# Mutating a helical minibinder against a DUF4411 family protein

The target was a DUF4411 family protein from Bacteroidales: MIGIIDTSSLLAIVRYYLSIKDEAKLLRFLEFKFRYGELILLSSIHGEASKTQKGIILSRMTFLNDKELLTNDTEMLPPAPKKFSNQLDNNFSIPLQKKRLTEELYAQQKEAYMQTGDVKMILYALNNKSLKPIIITEETPQSNDGKLFKKLPVICDFLEIDHISISEWLSSNGVKLSWTHP

The starting design was a three-helix minibinder of 72 residues: RFRRFKLSDSYRRAPLEYLDLFMELSDSANEEDQEEFDELHDIFMDPDITEEKFEEALEAFKEFIEKLRRRQ

Co-folded model of the target and the binder:
């Protein structure tokens, strides 16, 4: 089983979980998981993380600056490109938001969405089903955020891709989180 | 791509299994135990590690875990 980690979960580690009893132990655990391939950091997620809140993620988890840890996602395609494209149009788009766009603007926003970290994580999971992928994210399935495409957990549920929070993932991997912070 | 030599699937996962066990047992780890884990970790993080050194480190990690278990 491999974990594909989102920027929201990386930020949660830094904000909440590096303050546990032994920060260095958690950092070494995480580095081990990344270097031995149980945690996957996509290059698009790394790029997002590098810009998040003045770079706090990469400054606190300095091993993530090693480009050899990254999985390149710039040329990644869905295993069934036509099927995935139809699912974007018919299952993952929000009809009211889609109707506000010309065909040209919709196509432009769809192509931009294909380049997001969310889609790259989904594509990696779809291309690596035999590794039993799980997406690690703090996103919730709340609606009505004005965006063209549905939230990551909603899409994962439709595609039968497992997803989990970072706190649950850490617990499942032997990390005991102290109840000293909310 | 991280390591320069190819490991069998069982050897690839063994250090991760011991890591998980260390994390479960780590409340009983004293300062010397933490230093031993740090040394093992640094060995496993070497991308140029030889297969011989990897196997030696893996046995050392196993013995370290067994030591921690005996304190339970």
């Amino acid at each position: 089983m491999i974990g594909i980690i989102d920027t929201s979960s990386l930020l949660a580690i830094v904000r909440y979980y590096l303050s546990i009893k032994d920060e260095a132990k958690l950092l070494r655990f995480l580095e081990f998981k990344f270097r031995y391939g149980e945690l996957i950091l996509l290059s698009s997620i790394h790029g997002e993380a590098s810009k998040t809140q003045k770079g706090i993620i990469l400054s606190r988890m300095t091993f993530l600056n090693d480009k050899e840890l990254l999985t390149n996602d710039t040329e990644m395609l869905p295993p069934a490109p036509k099927k995935f494209s139809n699912q974007l149009d018919n299952n993952f788009s929000i009809p009211l938001q889609k109707k506000r766009l010309t065909e040209e603007l919709y196509a432009q926003q769809k192509e931009a969405y294909m380049q997001t970290g969310d889609v790259k994580m989904i594509l990696y999971a779809l291309n690596n089903k035999s590794l039993k992928p799980i997406i690690i994210t703090e996103e919730t399935p709340q609606s009505n955020d004005g965006k063209l495409f549905k939230k990551l957990p909603v899409i994962c549920d439709f595609l039968e891709i497992d997803h989990i929070s970072i706190s649950e993932w850490l617990s499942s991997n032997g990390v005991k989180l102290s109840w000293t912070h909310p | 791509r991280f390591r320069r030599f190819k490991l069998s699937d069982s050897y690839r996962r063994a250090p991760l299994e011991y890591l998980d066990l260390f994390m479960e047992l780590s409340d009983s780890a004293n300062e010397e135990d933490q230093e031993e884990f740090d040394e093992l970790h640094d060995i496993f993080m070497d991308p140029d590690i030889t297969e011989e050194k990897f196997e030696e480190a893996l046995e050392a990690f196993k013995e370290f875990i067994e030591k921690l278990r005996r304190r339970q």

All structures and binding effects described here were computed, and none was tested experimentally.

The binder's first helix laid Pro15, Leu16, Leu19 and Met23 along an aromatic patch formed by target Phe29, Phe32 and Tyr36. Its second helix added Phe44 and Met45 to that patch, while Phe37, Asp38 and His41 gathered around target Arg28. Binder Asp20 and Asp27 formed salt bridges with target Lys33 and Lys176, respectively.

Each mutant was built on and compared with the best design so far, called the working design.

## H41F

The modeled complex suggested that H41F left binding about the same. Binder His41 had rested on target Arg28 and hydrogen-bonded to its backbone. Phenylalanine gave up that bond but spread across target Arg28, Glu31 and Phe32, so broader packing may have offset the loss. The working design kept histidine.

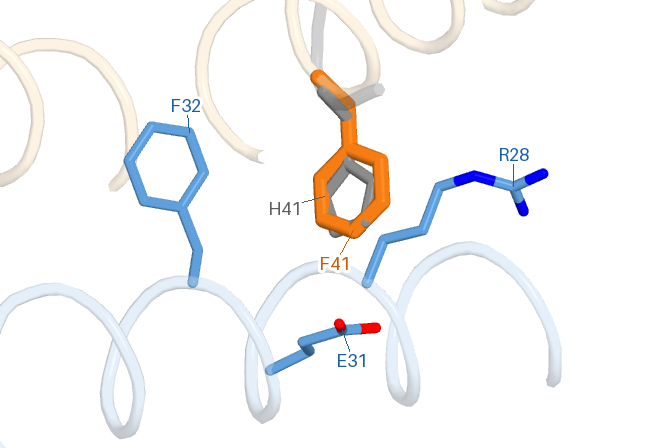
H41F beside target Arg28, Glu31 and Phe32, with the old side chain gray, the new one orange and target residues blue. Only one of the repeated predictions is pictured each time, with dashes for its possible hydrogen bonds; a bond that most other predictions lack is treated as absent in the text.

## F44M

F44M appeared highly detrimental to predicted binding. In helix 2, binder Phe44 had lain against target Phe32 and Tyr36, with a backbone hydrogen bond to the latter. The mutant could not be placed reliably and was dropped. Flexible methionine may be a poor substitute for a flat ring among aromatic neighbors.

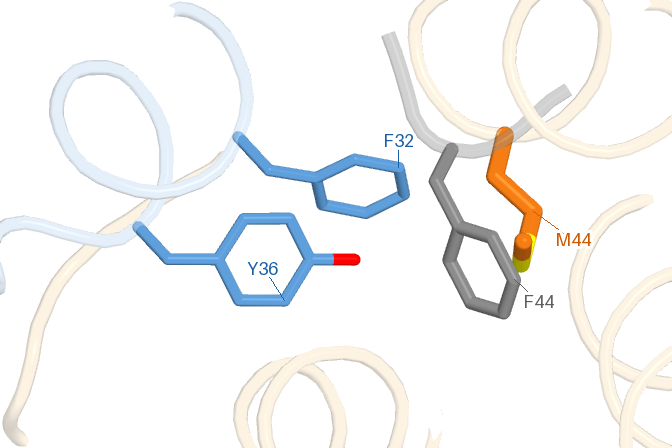
F44M with target Phe32 and Tyr36.

## L19Y

The L19Y variant showed sharply reduced binding in the model. Binder Leu19 had touched target Phe29, Phe32 and Lys33. Tyrosine kept only the phenylalanines, and binder Phe22 and Met23 came away from target Lys25, suggesting that the larger, more polar ring disturbed the seating of helix 1. Leucine stayed.

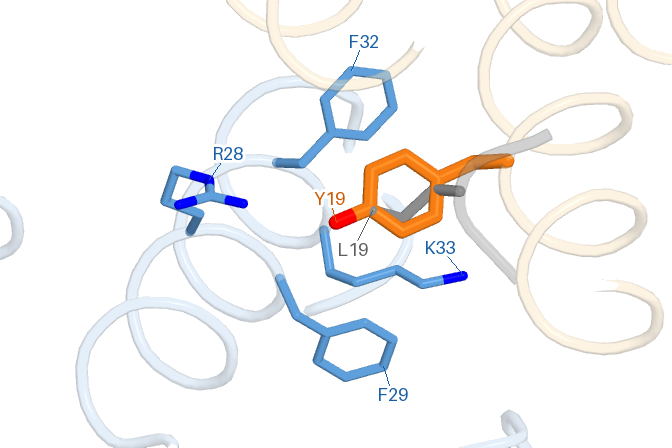
L19Y among target Arg28, Phe29, Phe32 and Lys33.

## F2H/F22L/E24Q/F37L

Modeling suggested that F2H/F22L/E24Q/F37L greatly loosened binding. Binder position 2 lost its hold on target Arg35 and Tyr36, position 22 left target Lys25, and position 24 lost a backbone hydrogen bond to target Lys176. Binder Leu37 still met target Arg28, as phenylalanine had. The salt bridge to target Lys33 also disappeared. No single mutation could be blamed, and none was kept.

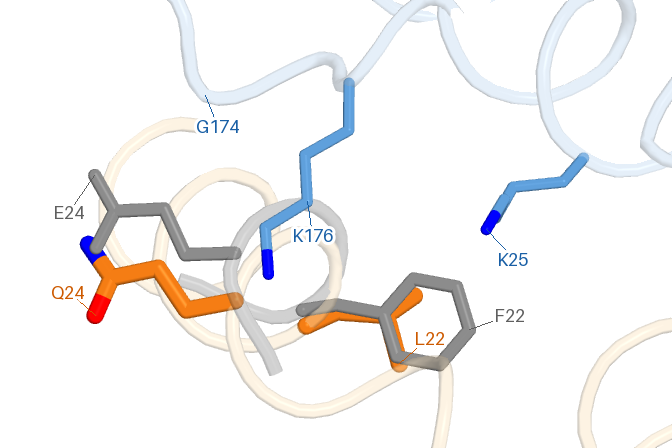
E24Q and F22L with target Lys25, Gly174 and Lys176.

## F2K

F2K appeared detrimental to modeled binding. From the binder's N-terminal loop, Phe2 had leaned on target Arg35 and Tyr36. Lysine found no lasting partner, and binder Arg3 also left Tyr36. Replacing a ring with a positive charge near an arginine probably loosened the loop, and the mutation was discarded.

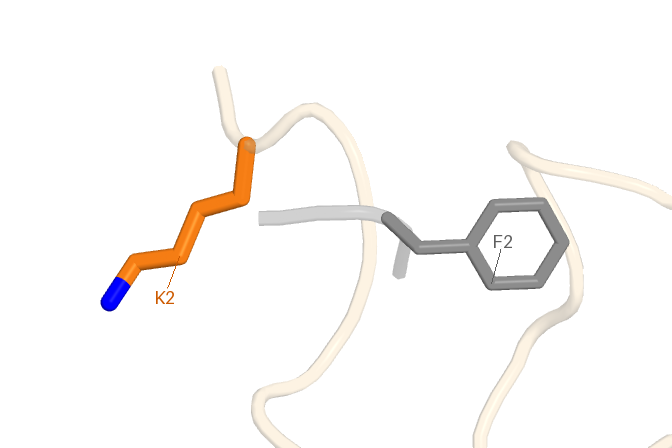
F2K, with the old binder overlaid on the new pose and no target residue near enough to draw.

## D27E

The D27E variant showed reduced predicted binding. The longer acid preserved the salt bridge to target Lys176 and added packing against it. However, binder Phe22 lost target Lys25, binder Glu24 lost its backbone bond to Lys176, and binder Arg3 exchanged target Tyr36 for Glu68. The extra methylene may have shifted the binder, so aspartate remained.

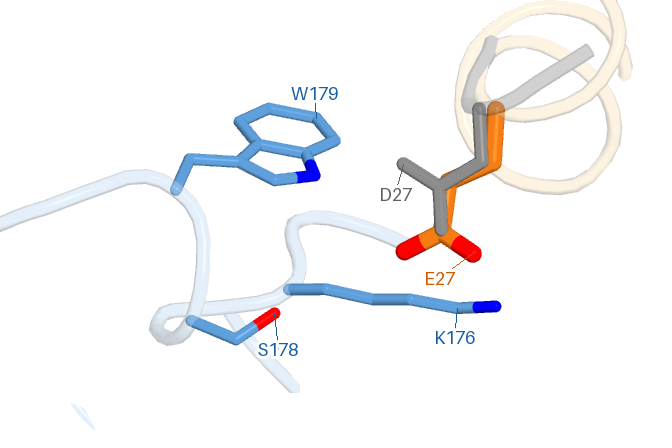
D27E near target Lys176, Ser178 and Trp179.

## H41E

The modeled complex indicated that H41E loosened binding substantially. Glutamate replaced histidine's bond to the backbone of target Arg28 with a salt bridge to that residue, and touched target Phe32. Meanwhile, binder Phe22 and Met23 lost target Lys25. Partly burying a charge may have cost more than the ion pair returned. The mutant was set aside.

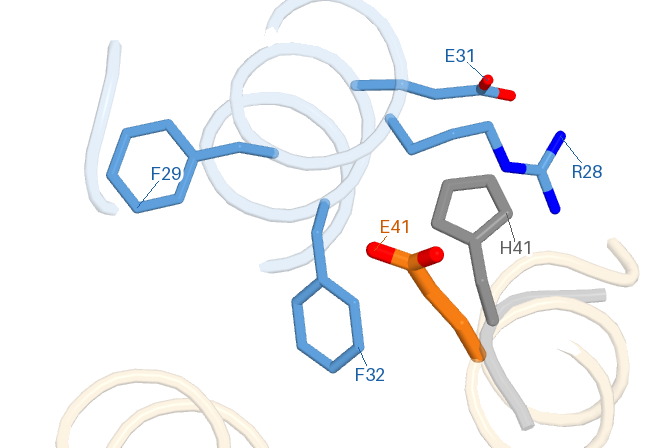
H41E with target Arg28, Phe29, Glu31 and Phe32.

## R12G

R12G appeared severely detrimental in the prediction and was not kept. Binder Arg12 had only grazed target Tyr36, yet the mutant had no dependable binding position. Contacts did not explain this, although glycine may have destabilized helix 1.

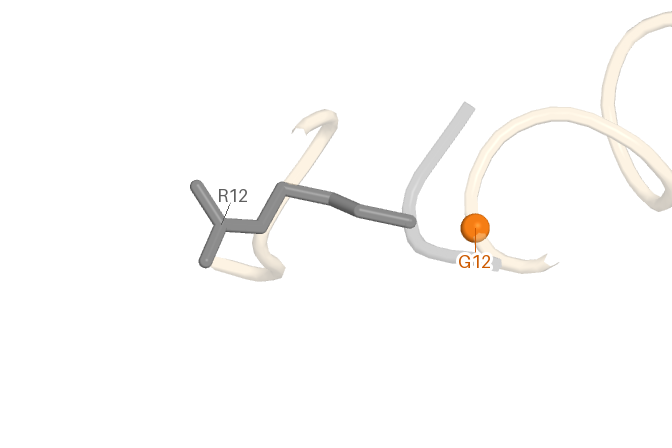
R12G, with no target residue close enough to show.

## D20N

The D20N variant showed improved predicted binding. Binder Asp20 had paired with target Lys33 but also sat near the negative charge of target Glu38. Neutral asparagine hydrogen-bonded to target Lys33 and Asn173 and nestled against the latter, while binder Phe2 and Met23 gained target Glu68 and Val175, respectively. Less repulsion and new hydrogen bonds plausibly outweighed the lost salt bridge. This mutant became the working design.

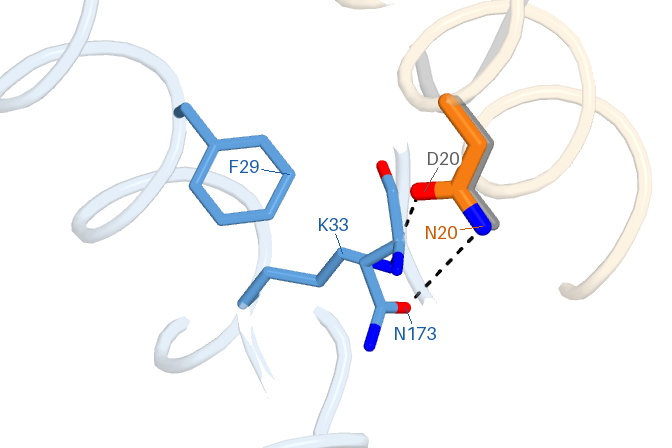
D20N with target Phe29, Lys33 and Asn173.

## R4L/L7T/L16V/N20G

Modeling suggested that R4L/L7T/L16V/N20G weakened binding greatly. Binder Arg4 had been marginal, but Leu7 had contacted target Ile2, Gly37 and Glu38, and binder Leu16 had spanned target Phe32, Lys33, Tyr36 and Glu38. The mutations shortened both leucines and removed the amide of binder Asn20. No trustworthy complex emerged, the individual effects could not be separated, and the set was dropped.

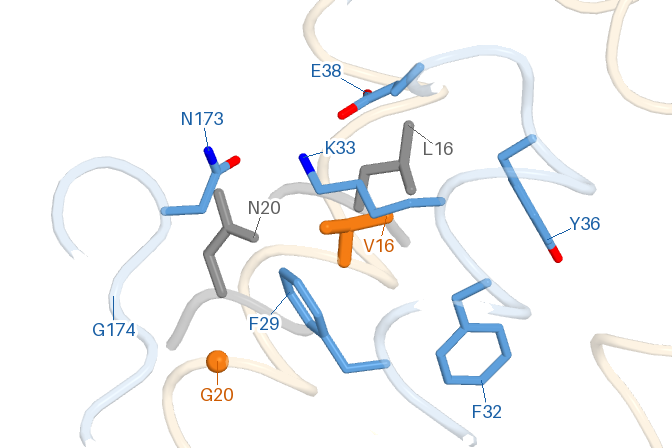
L16V and N20G with target residues including Phe32, Lys33, Tyr36, Glu38 and Asn173.

## R1M

R1M appeared harmful to computed binding. At the binder's N-terminus, arginine and methionine alike only brushed target Glu68, and binder Arg12 gained contact with target Tyr36. These contacts left the decline unexplained. Arginine was retained.

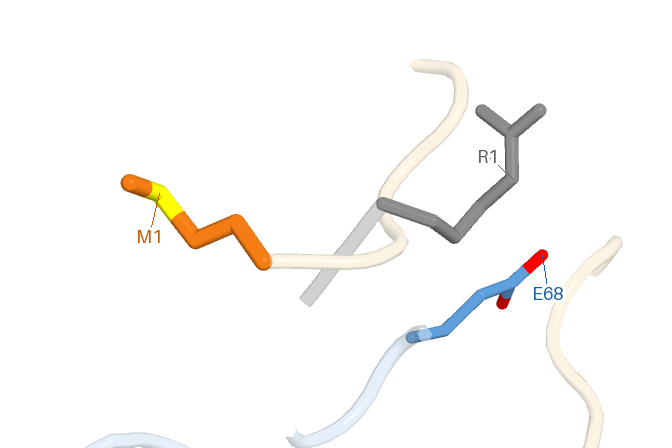
R1M near target Glu68.

## E24H

The E24H variant showed essentially unchanged binding in the model. Binder Glu24 had rested on target Gly174, their backbones hydrogen-bonded. Histidine kept the packing and made a backbone hydrogen bond to target Lys176 instead. Reliance on backbone interactions may explain the tolerance. The working design kept glutamate.

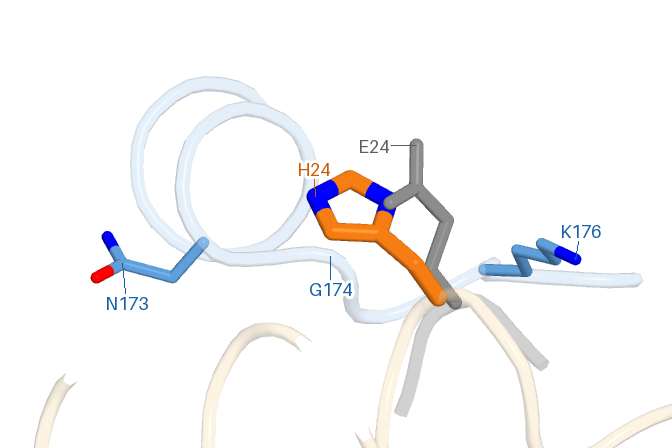
E24H beside target Asn173, Gly174 and Lys176.

## R3Y/P15A/Q34D/H41F

The modeled complex suggested that R3Y/P15A/Q34D/H41F tightened binding. Binder Tyr3 settled against target Tyr36, whereas arginine had skimmed target Gly37. Binder Ala15 kept proline's contact with target Phe32 but not Tyr36. Binder Asp34 turned a glancing contact with target Lys25 into a salt bridge, despite the nearby charge of target Asp22. Binder Phe41 again traded a hydrogen bond for packing across target Arg28, Glu31 and Phe32.

Elsewhere, binder Arg12 gained a hydrogen bond to the backbone of target Tyr36, while binder Ser26 lost one to target Lys25. H41F alone had been neutral in the starting design, so the gain probably involved the other mutations, though none was isolated. All four entered the working design.

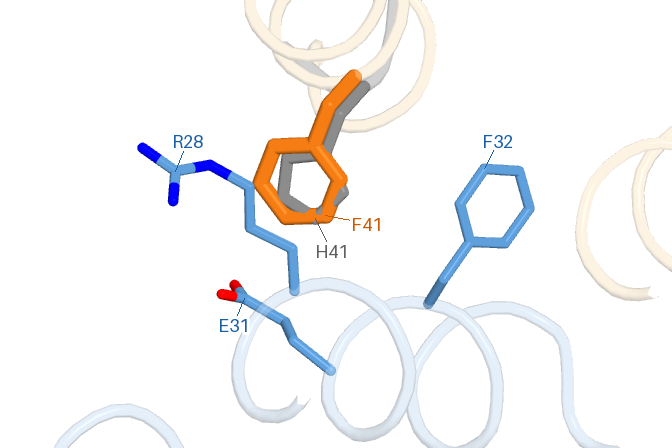
H41F in the combined mutant, with target Arg28, Glu31 and Phe32.

## M23L

M23L appeared strongly detrimental to predicted binding. Binder Met23 had stretched between target Lys25, Phe29, Gly174 and Val175, whereas leucine reached only Phe29. Binder Leu16, Asn20 and Phe22 also lost packing. Although similarly hydrophobic, branched leucine apparently lacked the reach to span the target's helix and loop. Methionine stayed.

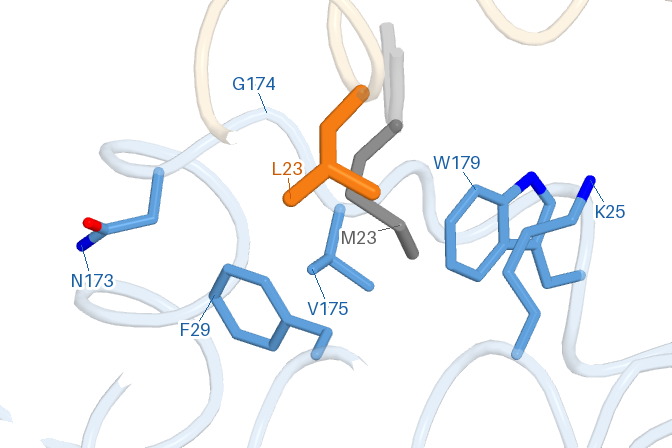
M23L with target residues including Lys25, Phe29, Gly174 and Val175.

## M23H/D34E/F41W/F61T

The M23H/D34E/F41W/F61T variant showed greatly reduced predicted binding. It put a polar ring in place of the bridging methionine, lengthened the acid paired with target Lys25, and enlarged the ring over target Arg28. It also replaced Phe61 in binder helix 3, which had scarcely reached target Phe32. Losing binder Met23 was a plausible contributor given M23L, but the cause was not isolated and the complex could not be modeled reliably. The mutant was discarded.

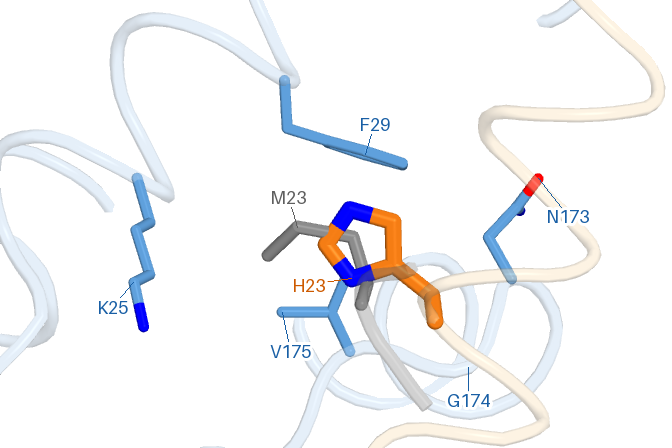
M23H with target Lys25, Phe29, Asn173, Gly174 and Val175.

## The final design

The best design carried R3Y/P15A/D20N/Q34D/H41F: RFYRFKLSDSYRRAALEYLNLFMELSDSANEEDDEEFDELFDIFMDPDITEEKFEEALEAFKEFIEKLRRRQ

It was predicted to bind far better than the starting design, through a confidently modeled interface.

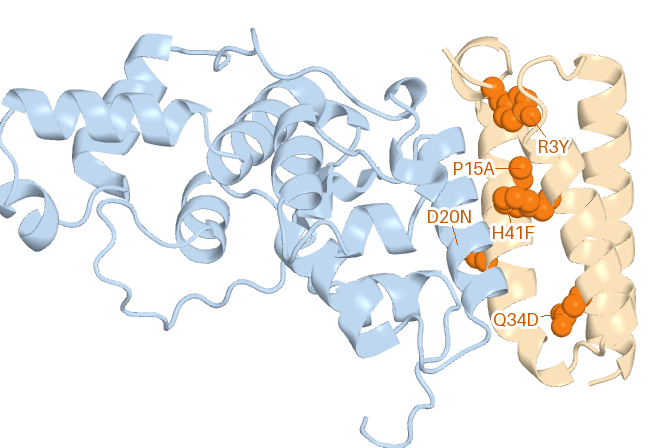
The final complex, with the target pale blue, the binder pale orange and side chains that differ from the start as orange spheres.

## What this target wants from a binder

The predictions favored hydrophobic cover for target Phe29, Phe32 and Tyr36, supplied by binder Leu16, Leu19, Met23, Phe44 and Met45. Shape mattered: leucine was preferred to tyrosine at 19, methionine to leucine at 23, and phenylalanine to methionine at 44. Binder position 41 accepted histidine or phenylalanine but not glutamate.

Around that core, the models favored a neutral amide at binder position 20, near target Lys33, Glu38 and Asn173. The best design placed aspartates at 27, 34 and 38, facing target Lys176, Lys25 and Arg28, and aromatic rings at 2 and 3, facing target Arg35 and Tyr36. The predictions argued against lengthening binder Asp27, or introducing glycine at 12, lysine at 2 or methionine at 1. Keeping or adding a salt bridge was not enough when packing elsewhere was lost.